# A nanobody interface on a Listeria grayi ABM domain

The surface covered by this nanobody lay on an ABM domain-containing protein from Listeria grayi. It comprised a helical stretch with mixed polar and nonpolar side chains, neighboring strands bearing aliphatic residues, and a connecting loop. Every structure and binding outcome described here came from computation, and none from experiment.

Target sequence: MIFIQARLTVKTEKIDTFVEKAQSLIAASTAETGNVRYELVKAVDQPNVFYMLEQWQDAAAVASHNESAHFKGFSEQSAILLEANPEITLLQPLKEGNN

Starting nanobody: QVQLVESGGGLVQAGDSLRLSCAASGRIFFPGSEGWFRQALGKEREFVAVINWLEDRTYYTDSVKGRFTISRDNAKNTVYLQMNSLKPEDTAVYYCARSYNPLATEDNFGDRVDYWGQGTQVTVSS

This is the structural model for those sequences.
């Protein structure tokens, strides 16, 4: 079980376009076999800051996602939408659960 | 559009050190695998080193183990190859490479390189 948090700082004038593109990415990503969670959340006090919250079954699922057309397409468009490179954190649970 | 540009090559003597740098132009929005290949005159391009994001692991071809070290600086979008104890057989054009695959190893990094650099010459005289 792999958790990914991507902090995305969006150019203020590109927020609406970013959200639209992210919705397409989410729809395609949640359809992937190894995806458990793929959600965009917004920082309440920072209107141009978003987090993509991801959960994947294993490392192979993450690799398949990174190589997908929908992820590559979004990554290429992010060059003009984001103010900075994403801050991406790889997380693992302290205790493995079978919940 | 990502473009990779190598620097730090040159002419050195056996036993010397060089540090290669590979800078990415534009923003890079995927954590993947970054590495180096080299091509000696009249030979095929061969794998040298890779660092992958998902395992935070490095892999090297056997002939450079213990002498070369790959590293990256994500803030600068730059990957480095520190080359110590250089030998004449290290003479080659060195190419930076980047892949969306975040799990690349010495066995599969060359299977899918998404971005190539233009190369920098390293020449090691005896």
């Amino acid at each position: 079980m792999i958790f990914i948090q991507a902090r995305l700082t969006v150019k203020t004038e590109k927020i609406d376009t970013f959200v639209e593109k992210a919705q397409s990415l989410i729809a395609a990503s949640t359809a992937e076999t190894g995806n458990v969670r793929y959600e965009l959340v917004k920082a309440v006090d920072q209107p141009n800051v978003f987090y993509m919250l991801e959960q994947w079954q294993d490392a192979a699922a993450v690799a398949s996602h990174n190589e997908s057309a929908h992820f590559k397409g979004f990554s290429e468009q992010s060059a003009i939408l984001l103010e900075a490179n994403p801050e991406i954190t790889l997380l693992q649970p302290l205790k493995e659960g079978n919940n | 559009q990502v473009q990779l540009v190598e620097s730090g090559g040159g002419l050195v003597q056996a036993g010397d050190s060089l540090r290669l740098s590979c800078a990415a132009s534009g923003r890079i929005f995927f954590p993947g695998s970054e590495g180096w290949f080299r091509q000696a005159l009249g030979k095929e391009r061969e794998f040298v080193a890779v660092i992958n994001w998902l395992e935070d692991r490095t892999y090297y071809t056997d002939s450079v183990k213990g002498r070369f070290t790959i590293s990256r600086d994500n803030a600068k979008n730059t990957v480095y190859l520190q080359m110590n104890s250089l030998k004449p057989e290290d003479t080659a054009v060195y190419y930076c490479a980047r892949s969306y695959n975040p799990l690349a190893t010495e066995d599969n990094f060359g299977d899918r390189v998404d971005y190539w650099g233009q190369g920098t010459q390293v020449t090691v005289s005896s």

Residues were numbered sequentially along each chain, without an antibody numbering scheme. In the starting model, binder CDR1 reached from target Asn66 to the loop around Glu83. CDR2 laid Trp53 and Leu54 against the target strands and the nearby helical surface, and CDR3 followed the helices from target Ala59 to Ser75. Each mutant was made from and compared with the reference, the best design up to that point, which was initially the starting nanobody.

## The binder loops across the target surface

The first mutant combined Phe29→Asp, Tyr100→Ile, Leu103→Asp and Asp114→Glu, and its predicted affinity fell steeply. In the reference, binder Phe29, Tyr100 and Leu103 had all rested against the target, while Asp114 formed a salt bridge with target Lys72. The mutant could not be placed reliably. Putting carboxylates at formerly nonpolar contacts was plausibly costly, although the four effects could not be separated.

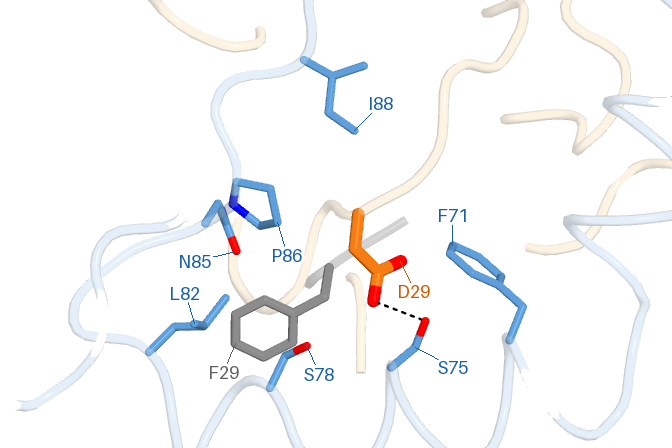
Binder Phe29→Asp, with the old side chain in gray, the new one in orange, and target residues including Ser75, Leu82 and Pro86 in blue. The close-ups each come from a single predicted structure, whose polar contacts are dashed; the text goes by what most predictions agree on, which may be fewer bonds.

Arg27→Ser was predicted to bind worse. The arginine had hydrogen-bonded to the backbone of target Glu83 and lain against Ala84, whereas serine met target Ala79 instead. The short side chain apparently could not reach the loop.

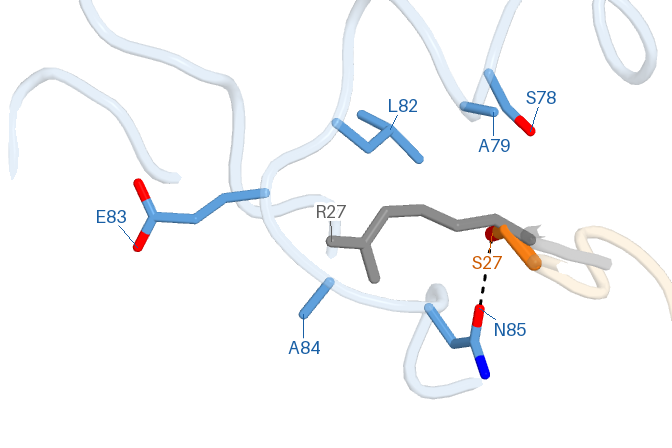
Binder Arg27→Ser beside target Ala79, Glu83 and Ala84.

Arg27→Trp was also disfavored by the calculation. Tryptophan gave up the same loop contacts and only grazed target Ser75. Bulk alone therefore seemed insufficient here when the side chain did not settle on the loop.

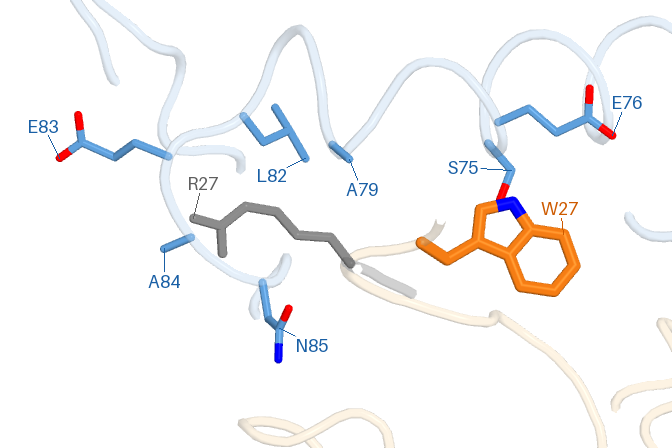
Binder Arg27→Trp with target Ser75, Glu83 and Ala84.

Together, Arg27→Ser, Phe29→Tyr, Leu54→Val and Pro102→Gln greatly reduced predicted binding. Binder Ser27 had no stable partner, and Tyr29 left the helix to hydrogen-bond with target Asn85. Val54 retained target Leu90 but lost Ala59 and Val62, while Gln102 made only glancing contacts where proline had fitted against target Ala63 and Asn66. New contacts elsewhere evidently did not offset losses spread over all three CDRs.

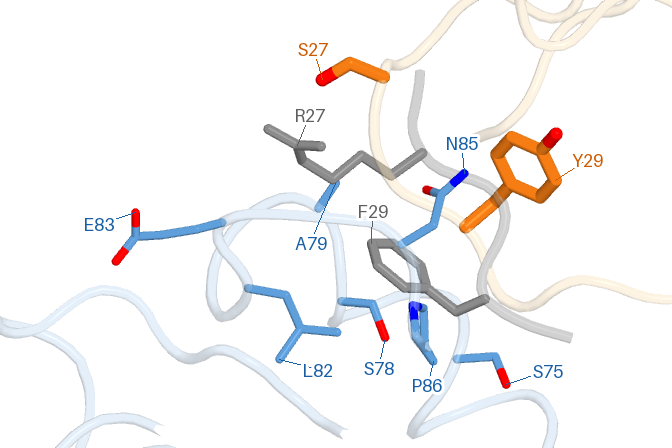
Binder Phe29→Tyr and Arg27→Ser near target Ser75, Glu83, Asn85 and Pro86.

Tyr100→Thr was computed to be strongly unfavorable. The tyrosine had lain against target Asn66, Phe71, Lys72 and Ser75, with a backbone hydrogen bond to Asn66. No dependable complex emerged for threonine. A small, β-branched residue may have removed that packing without supporting an alternative fit.

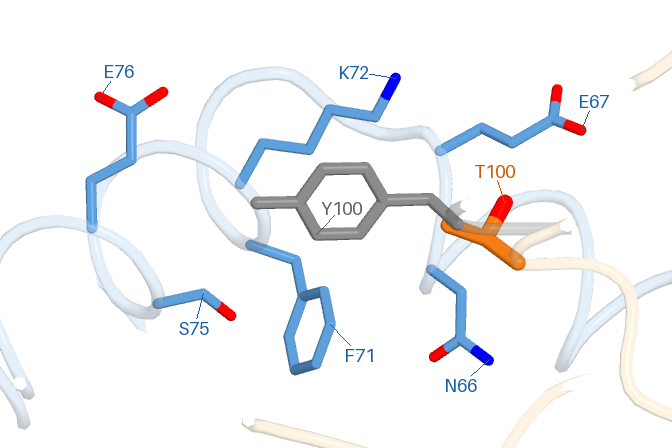
Binder Tyr100→Thr among target Asn66, Phe71, Lys72 and Ser75.

A mutant carrying Phe29→Gly, Leu103→Asp, Arg112→Ser and Asp114→Tyr was predicted to bind far worse. Glycine left only faint contacts in place of the phenyl ring, Asp103 kept target Ala59 but lost Ala63, and neither Ser112 nor Tyr114 held a steady contact, so the salt bridge to target Lys72 disappeared. The whole nanobody shifted, and its Leu54 parted from target Ala59 and Val62. No single mutation could be blamed.

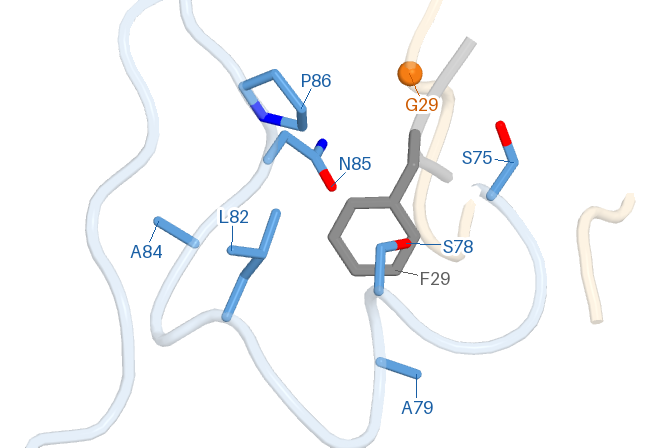
Binder Phe29→Gly with target Ser75, Ser78, Leu82 and Pro86.

## CDR1 between the target helix and loop

With Phe29→Arg alone, predicted affinity fell. Phenylalanine had nestled among target Ser75, Ser78, Leu82 and Pro86, but arginine merely brushed Asn85 and Pro86. Its charged guanidinium group, which is costly to remove from water, was probably a poor match for this uncharged site.

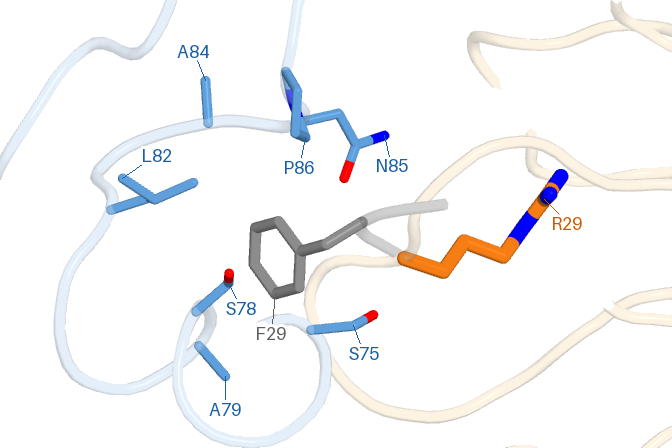
Binder Phe29→Arg near target Leu82, Asn85 and Pro86.

Phe29→Tyr left predicted binding essentially unchanged and was not retained. Tyrosine preserved the phenylalanine contacts and added target Leu8, Phe71 and Phe74, yet these additions brought no clear benefit. Its tolerance here suggested that it had not, by itself, caused the loss in the earlier combination.

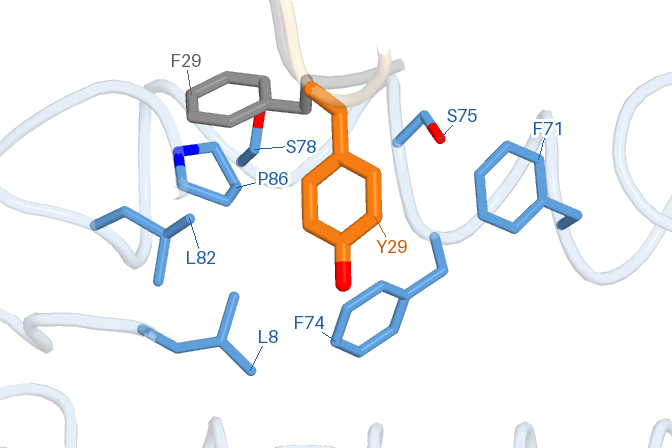
Binder Phe29→Tyr among target Leu8, Phe71, Phe74 and Leu82.

Ile28→Leu was neutral in the calculation. Both isomers only skimmed target Asn85 and Pro86, so moving the side-chain branch presumably had little to act on.

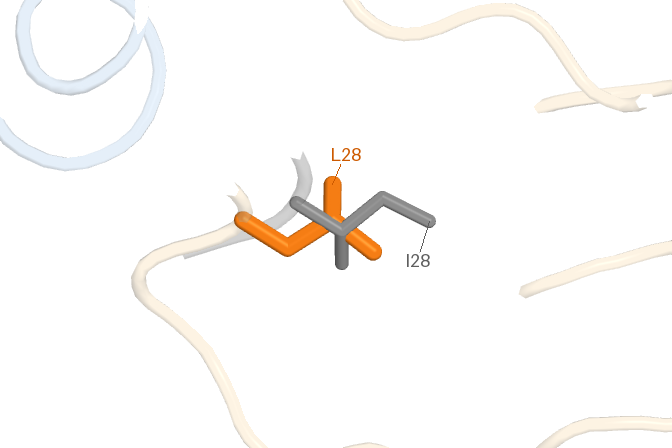
Binder Ile28→Leu, with no target residue near enough to be drawn.

## CDR3 around target Asn66

Tyr100→Pro was predicted to bind about as well as the reference. Proline kept the backbone hydrogen bond to target Asn66 and met Ala63 and Glu67 in place of the tyrosine's packing partners. Binder Pro102 moved from target Ala63 to Val62 and Leu90, and binder Leu54 traded target Ala59 and Val62 for Gln92. An aromatic ring was thus dispensable in this case, perhaps because proline's constrained backbone supported an arrangement unavailable to threonine.

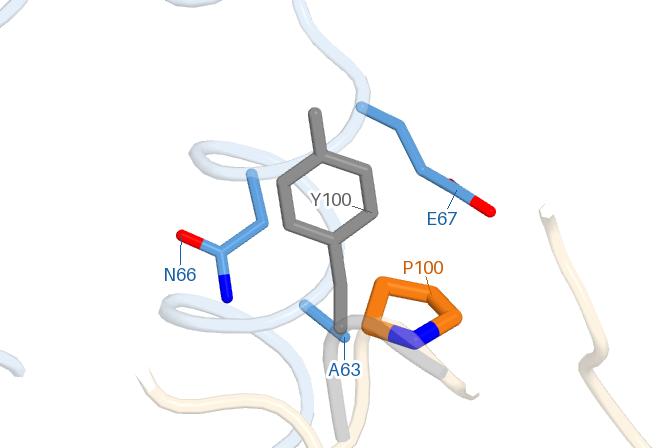
Binder Tyr100→Pro beside target Ala63, Asn66 and Glu67, with the old binder superimposed on the new pose.

Predicted affinity dropped sharply with Pro102→Arg. The compact proline had sat against target Ala63 and Asn66, whereas the mutant yielded no trustworthy binding geometry. Crowding, burial of a charge or loss of loop rigidity could each have contributed.

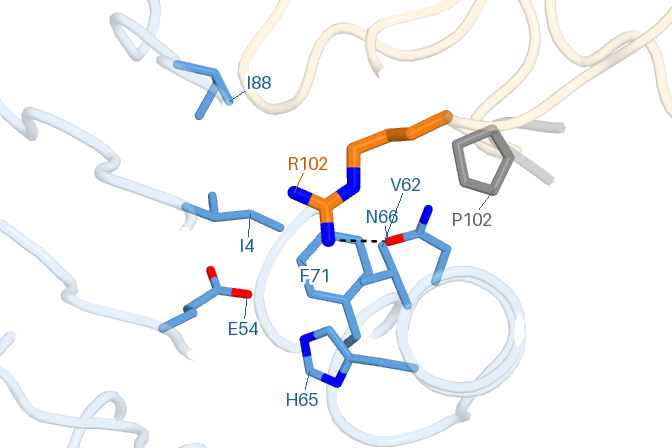
Binder Pro102→Arg with target Ile4, Val62, Asn66 and Phe71.

Tyr100→Arg was strongly disfavored by the calculation. Its position on the target was too uncertain for new contacts to be assigned. Flexible, charged arginine probably offered neither tyrosine's flat surface against target Phe71 nor proline's constraint, and target Lys72 may have repelled it. The starting nanobody remained the reference.

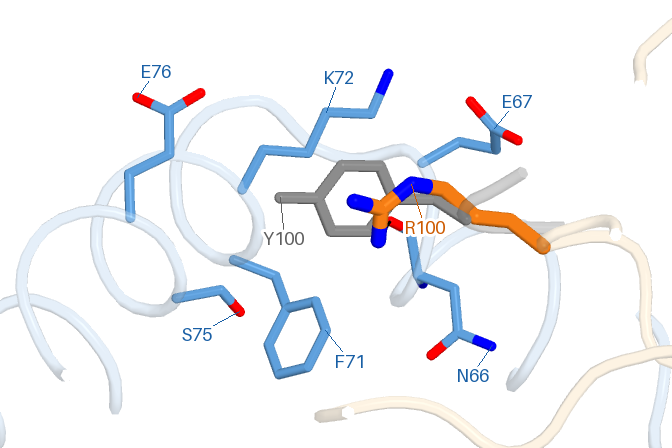
Binder Tyr100→Arg near target Asn66, Phe71 and Lys72.

## CDR1 from the target strands to the loop

Pro31→Tyr improved predicted binding, and this mutant became the reference. Proline had contacted target Ile88 and made a backbone hydrogen bond to Asn66. Tyrosine kept both interactions, extended its packing to target Ile4, Asn66 and Phe71, and hydrogen-bonded to target Glu54. The ring appeared to fill space between helix and strands that proline had left open. Nearby, binder Arg27 settled more fully on the target loop, while binder Phe30 lost its packing against target Phe71.

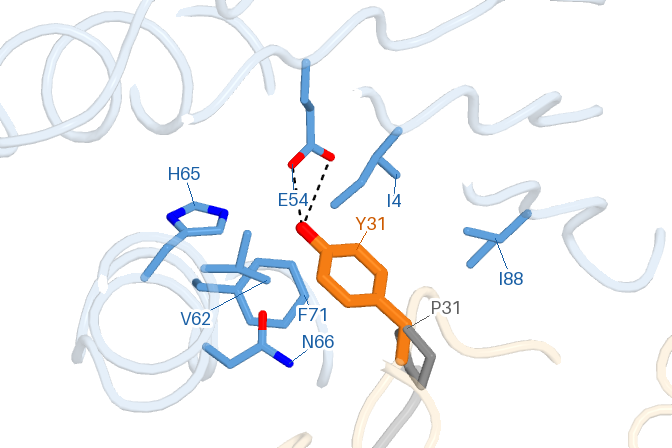
Binder Pro31→Tyr among target Ile4, Glu54, Asn66, Phe71 and Ile88.

On that background, Arg27→Tyr raised predicted affinity and was carried forward with Tyr31. Like the arginine, tyrosine covered target Leu82, Glu83, Ala84 and Asn85, although it lacked the hydrogen bond to the Glu83 backbone. Binder Ile28 also moved from target Ala79 to Ser75. The contacts alone did not explain the gain. Tyrosine may have covered the loop with less loss of flexibility than arginine, in a fit that serine and tryptophan had not achieved on the earlier background.

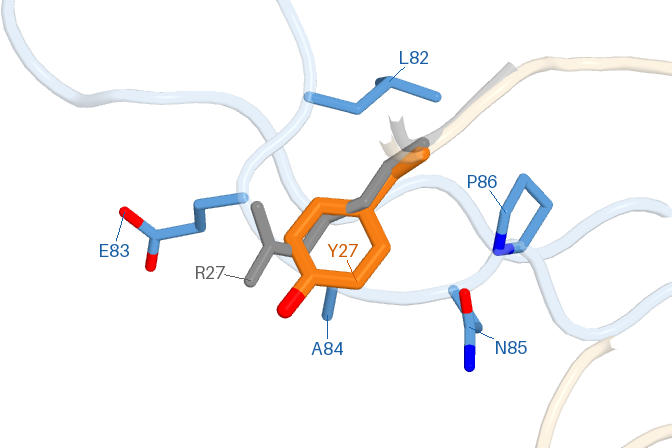
Binder Arg27→Tyr beside target Leu82, Glu83, Ala84 and Asn85.

Phe30→Tyr made no appreciable difference to predicted binding, so phenylalanine stayed. Either ring made only marginal contact with target Ser75 and Ile88, and the added hydroxyl apparently found no useful partner.

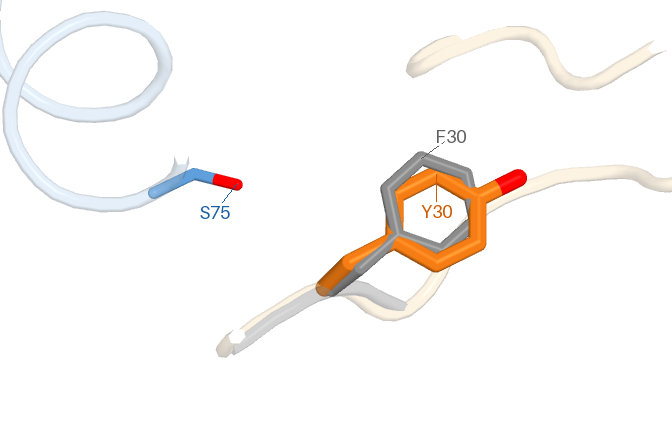
Binder Phe30→Tyr with target Ser75.

Tyr31→Ile was computed to be highly unfavorable. Isoleucine retained target Ile4 and Ile88 and the backbone hydrogen bond to Asn66, but lost the packing against Asn66 and Phe71 and the bond to Glu54. Binder Phe29 also withdrew from target Ala6 and Leu8. Hydrophobicity alone seemed inadequate at position 31, where the reach and flat shape of the ring probably mattered.

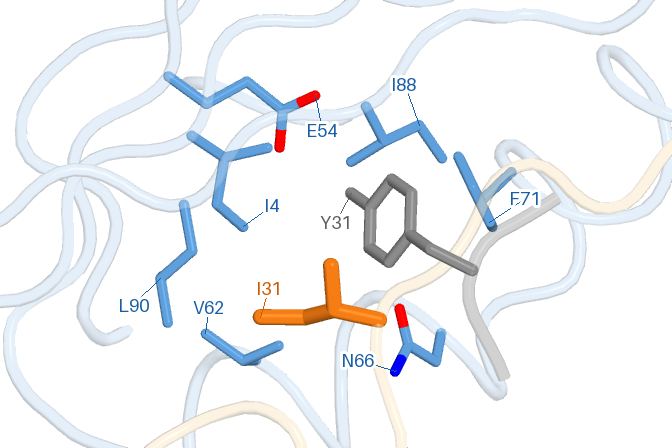
Binder Tyr31→Ile among target Ile4, Glu54, Phe71 and Ile88.

The combination of Gly26→Asn, Phe29→Leu, Tyr31→Phe and Arg112→Ala was favored by the calculation, and all four mutations entered the reference. Binder Asn26 reached target Ala79, where glycine had made no lasting contact. Phe29 had by this stage lain against target Ala6, Leu8, Phe71, Phe74 and Ile88; leucine exchanged Ala6 and Leu8 for Pro86 and preserved the backbone hydrogen bonds to Ser75 and Ser78.

Binder Phe31 stayed against target Asn66, Phe71 and Ile88 but gave up Ile4 and the Glu54 hydrogen bond, while Ala112 removed a salt bridge to target Glu67. Neither polar interaction was therefore indispensable in this setting, although the gain could be credited only to the set as a whole.

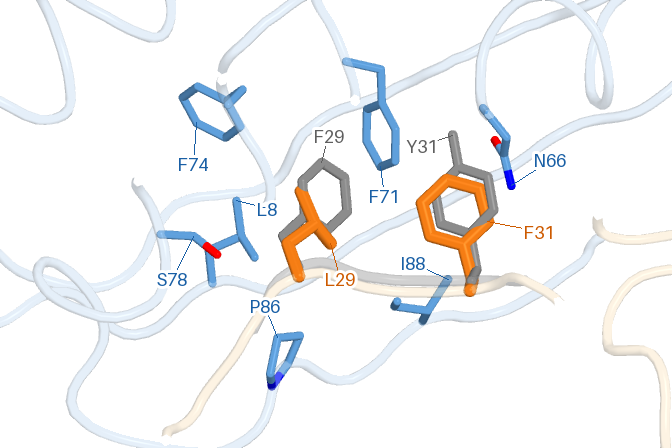
Binder Phe29→Leu and Tyr31→Phe with target Asn66, Phe71, Phe74, Pro86 and Ile88.

## CDR1 and CDR3 around target Phe71

When Tyr100→Arg was made in the new reference, predicted binding was greatly reduced. Arginine maintained the backbone hydrogen bond to target Asn66 and lay against Asn66 and Lys72, but lost the tyrosine's contact with Phe71 and both its packing and its hydrogen bond at Ser75. Elsewhere, binder Leu54 left target Ile2, binder Pro102 left target Asn66, and the nanobody's framework Ala75 lost a backbone hydrogen bond to target Asn85. A poor local fit appeared to have loosened distant parts of the interface.

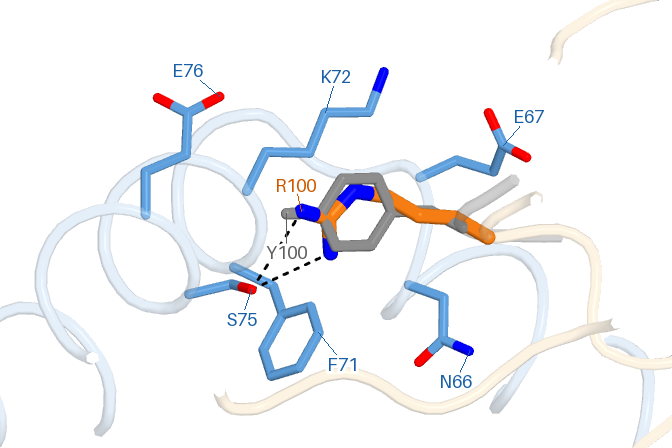
Binder Tyr100→Arg beside target Asn66, Phe71, Lys72 and Ser75.

The mutant combining Tyr27→Lys, Ile28→Ala, Phe31→Trp and Tyr100→Trp was predicted to bind much worse. Binder Lys27 lost target Leu82, and Ala28 met target Ala79 instead of Ser75. Trp31 added target Ile4, Val62 and His65, while Trp100 kept the tyrosine's packing without its hydrogen bond to target Ser75. Binder Tyr115 gained a hydrogen bond to target Glu76, but the salt bridge from binder Asp114 to target Lys72 broke. The two bulky indoles may have strained the fit, though neither was tested alone.

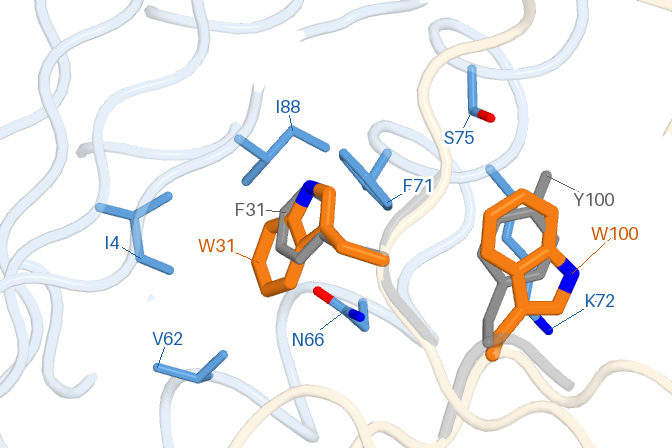
Binder Phe31→Trp and Tyr100→Trp among target Ile4, Val62, Asn66, Phe71 and Lys72.

## The interface as a whole

The best design carried Gly26→Asn, Arg27→Tyr, Phe29→Leu, Pro31→Phe and Arg112→Ala. It was predicted to bind far better than the starting nanobody, and its interface was modelled with confidence.

Final nanobody: QVQLVESGGGLVQAGDSLRLSCAASNYILFFGSEGWFRQALGKEREFVAVINWLEDRTYYTDSVKGRFTISRDNAKNTVYLQMNSLKPEDTAVYYCARSYNPLATEDNFGDAVDYWGQGTQVTVSS

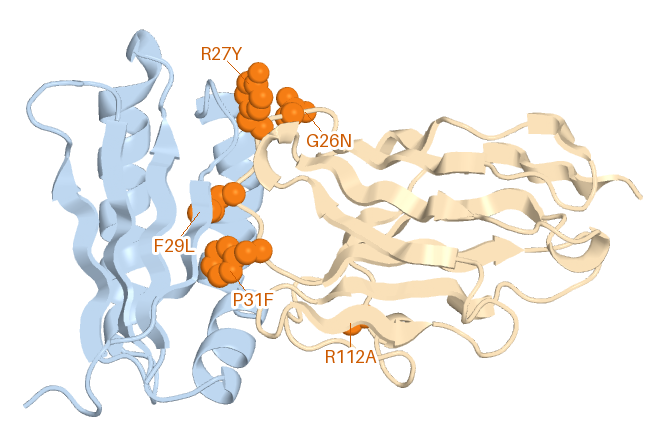
The whole final complex, with the target in pale blue, the binder in pale orange and side chains that differ from the start as orange spheres.

The predictions favored a CDR1 with a six-membered aromatic ring at position 31, against target Asn66, Phe71 and Ile88, and a tyrosine at position 27 along the target loop from Leu82 to Asn85. Binder position 29 suited a substantial uncharged side chain near target Phe71 and Phe74: phenylalanine, tyrosine or, within a combination, leucine. Conservative changes at binder positions 28 and 30 mattered little.

In CDR3, the calculations supported keeping Pro102 against target Ala63 and Asn66, and Tyr100 across target Phe71, Lys72 and Ser75, with proline the only tolerated replacement seen at position 100. Binder Trp53, Leu54 and Leu103 supplied nonpolar packing and Asp114 paired with target Lys72, although none was tested individually.

The changes the predictions argued against were arginine at binder positions 29, 100 or 102, serine or tryptophan at 27, isoleucine at 31 and threonine at 100. Overall, they favored closely fitted, mostly uncharged side chains around target Phe71 and Ile88, supported by backbone hydrogen bonds to target Asn66, Ser75 and Ser78.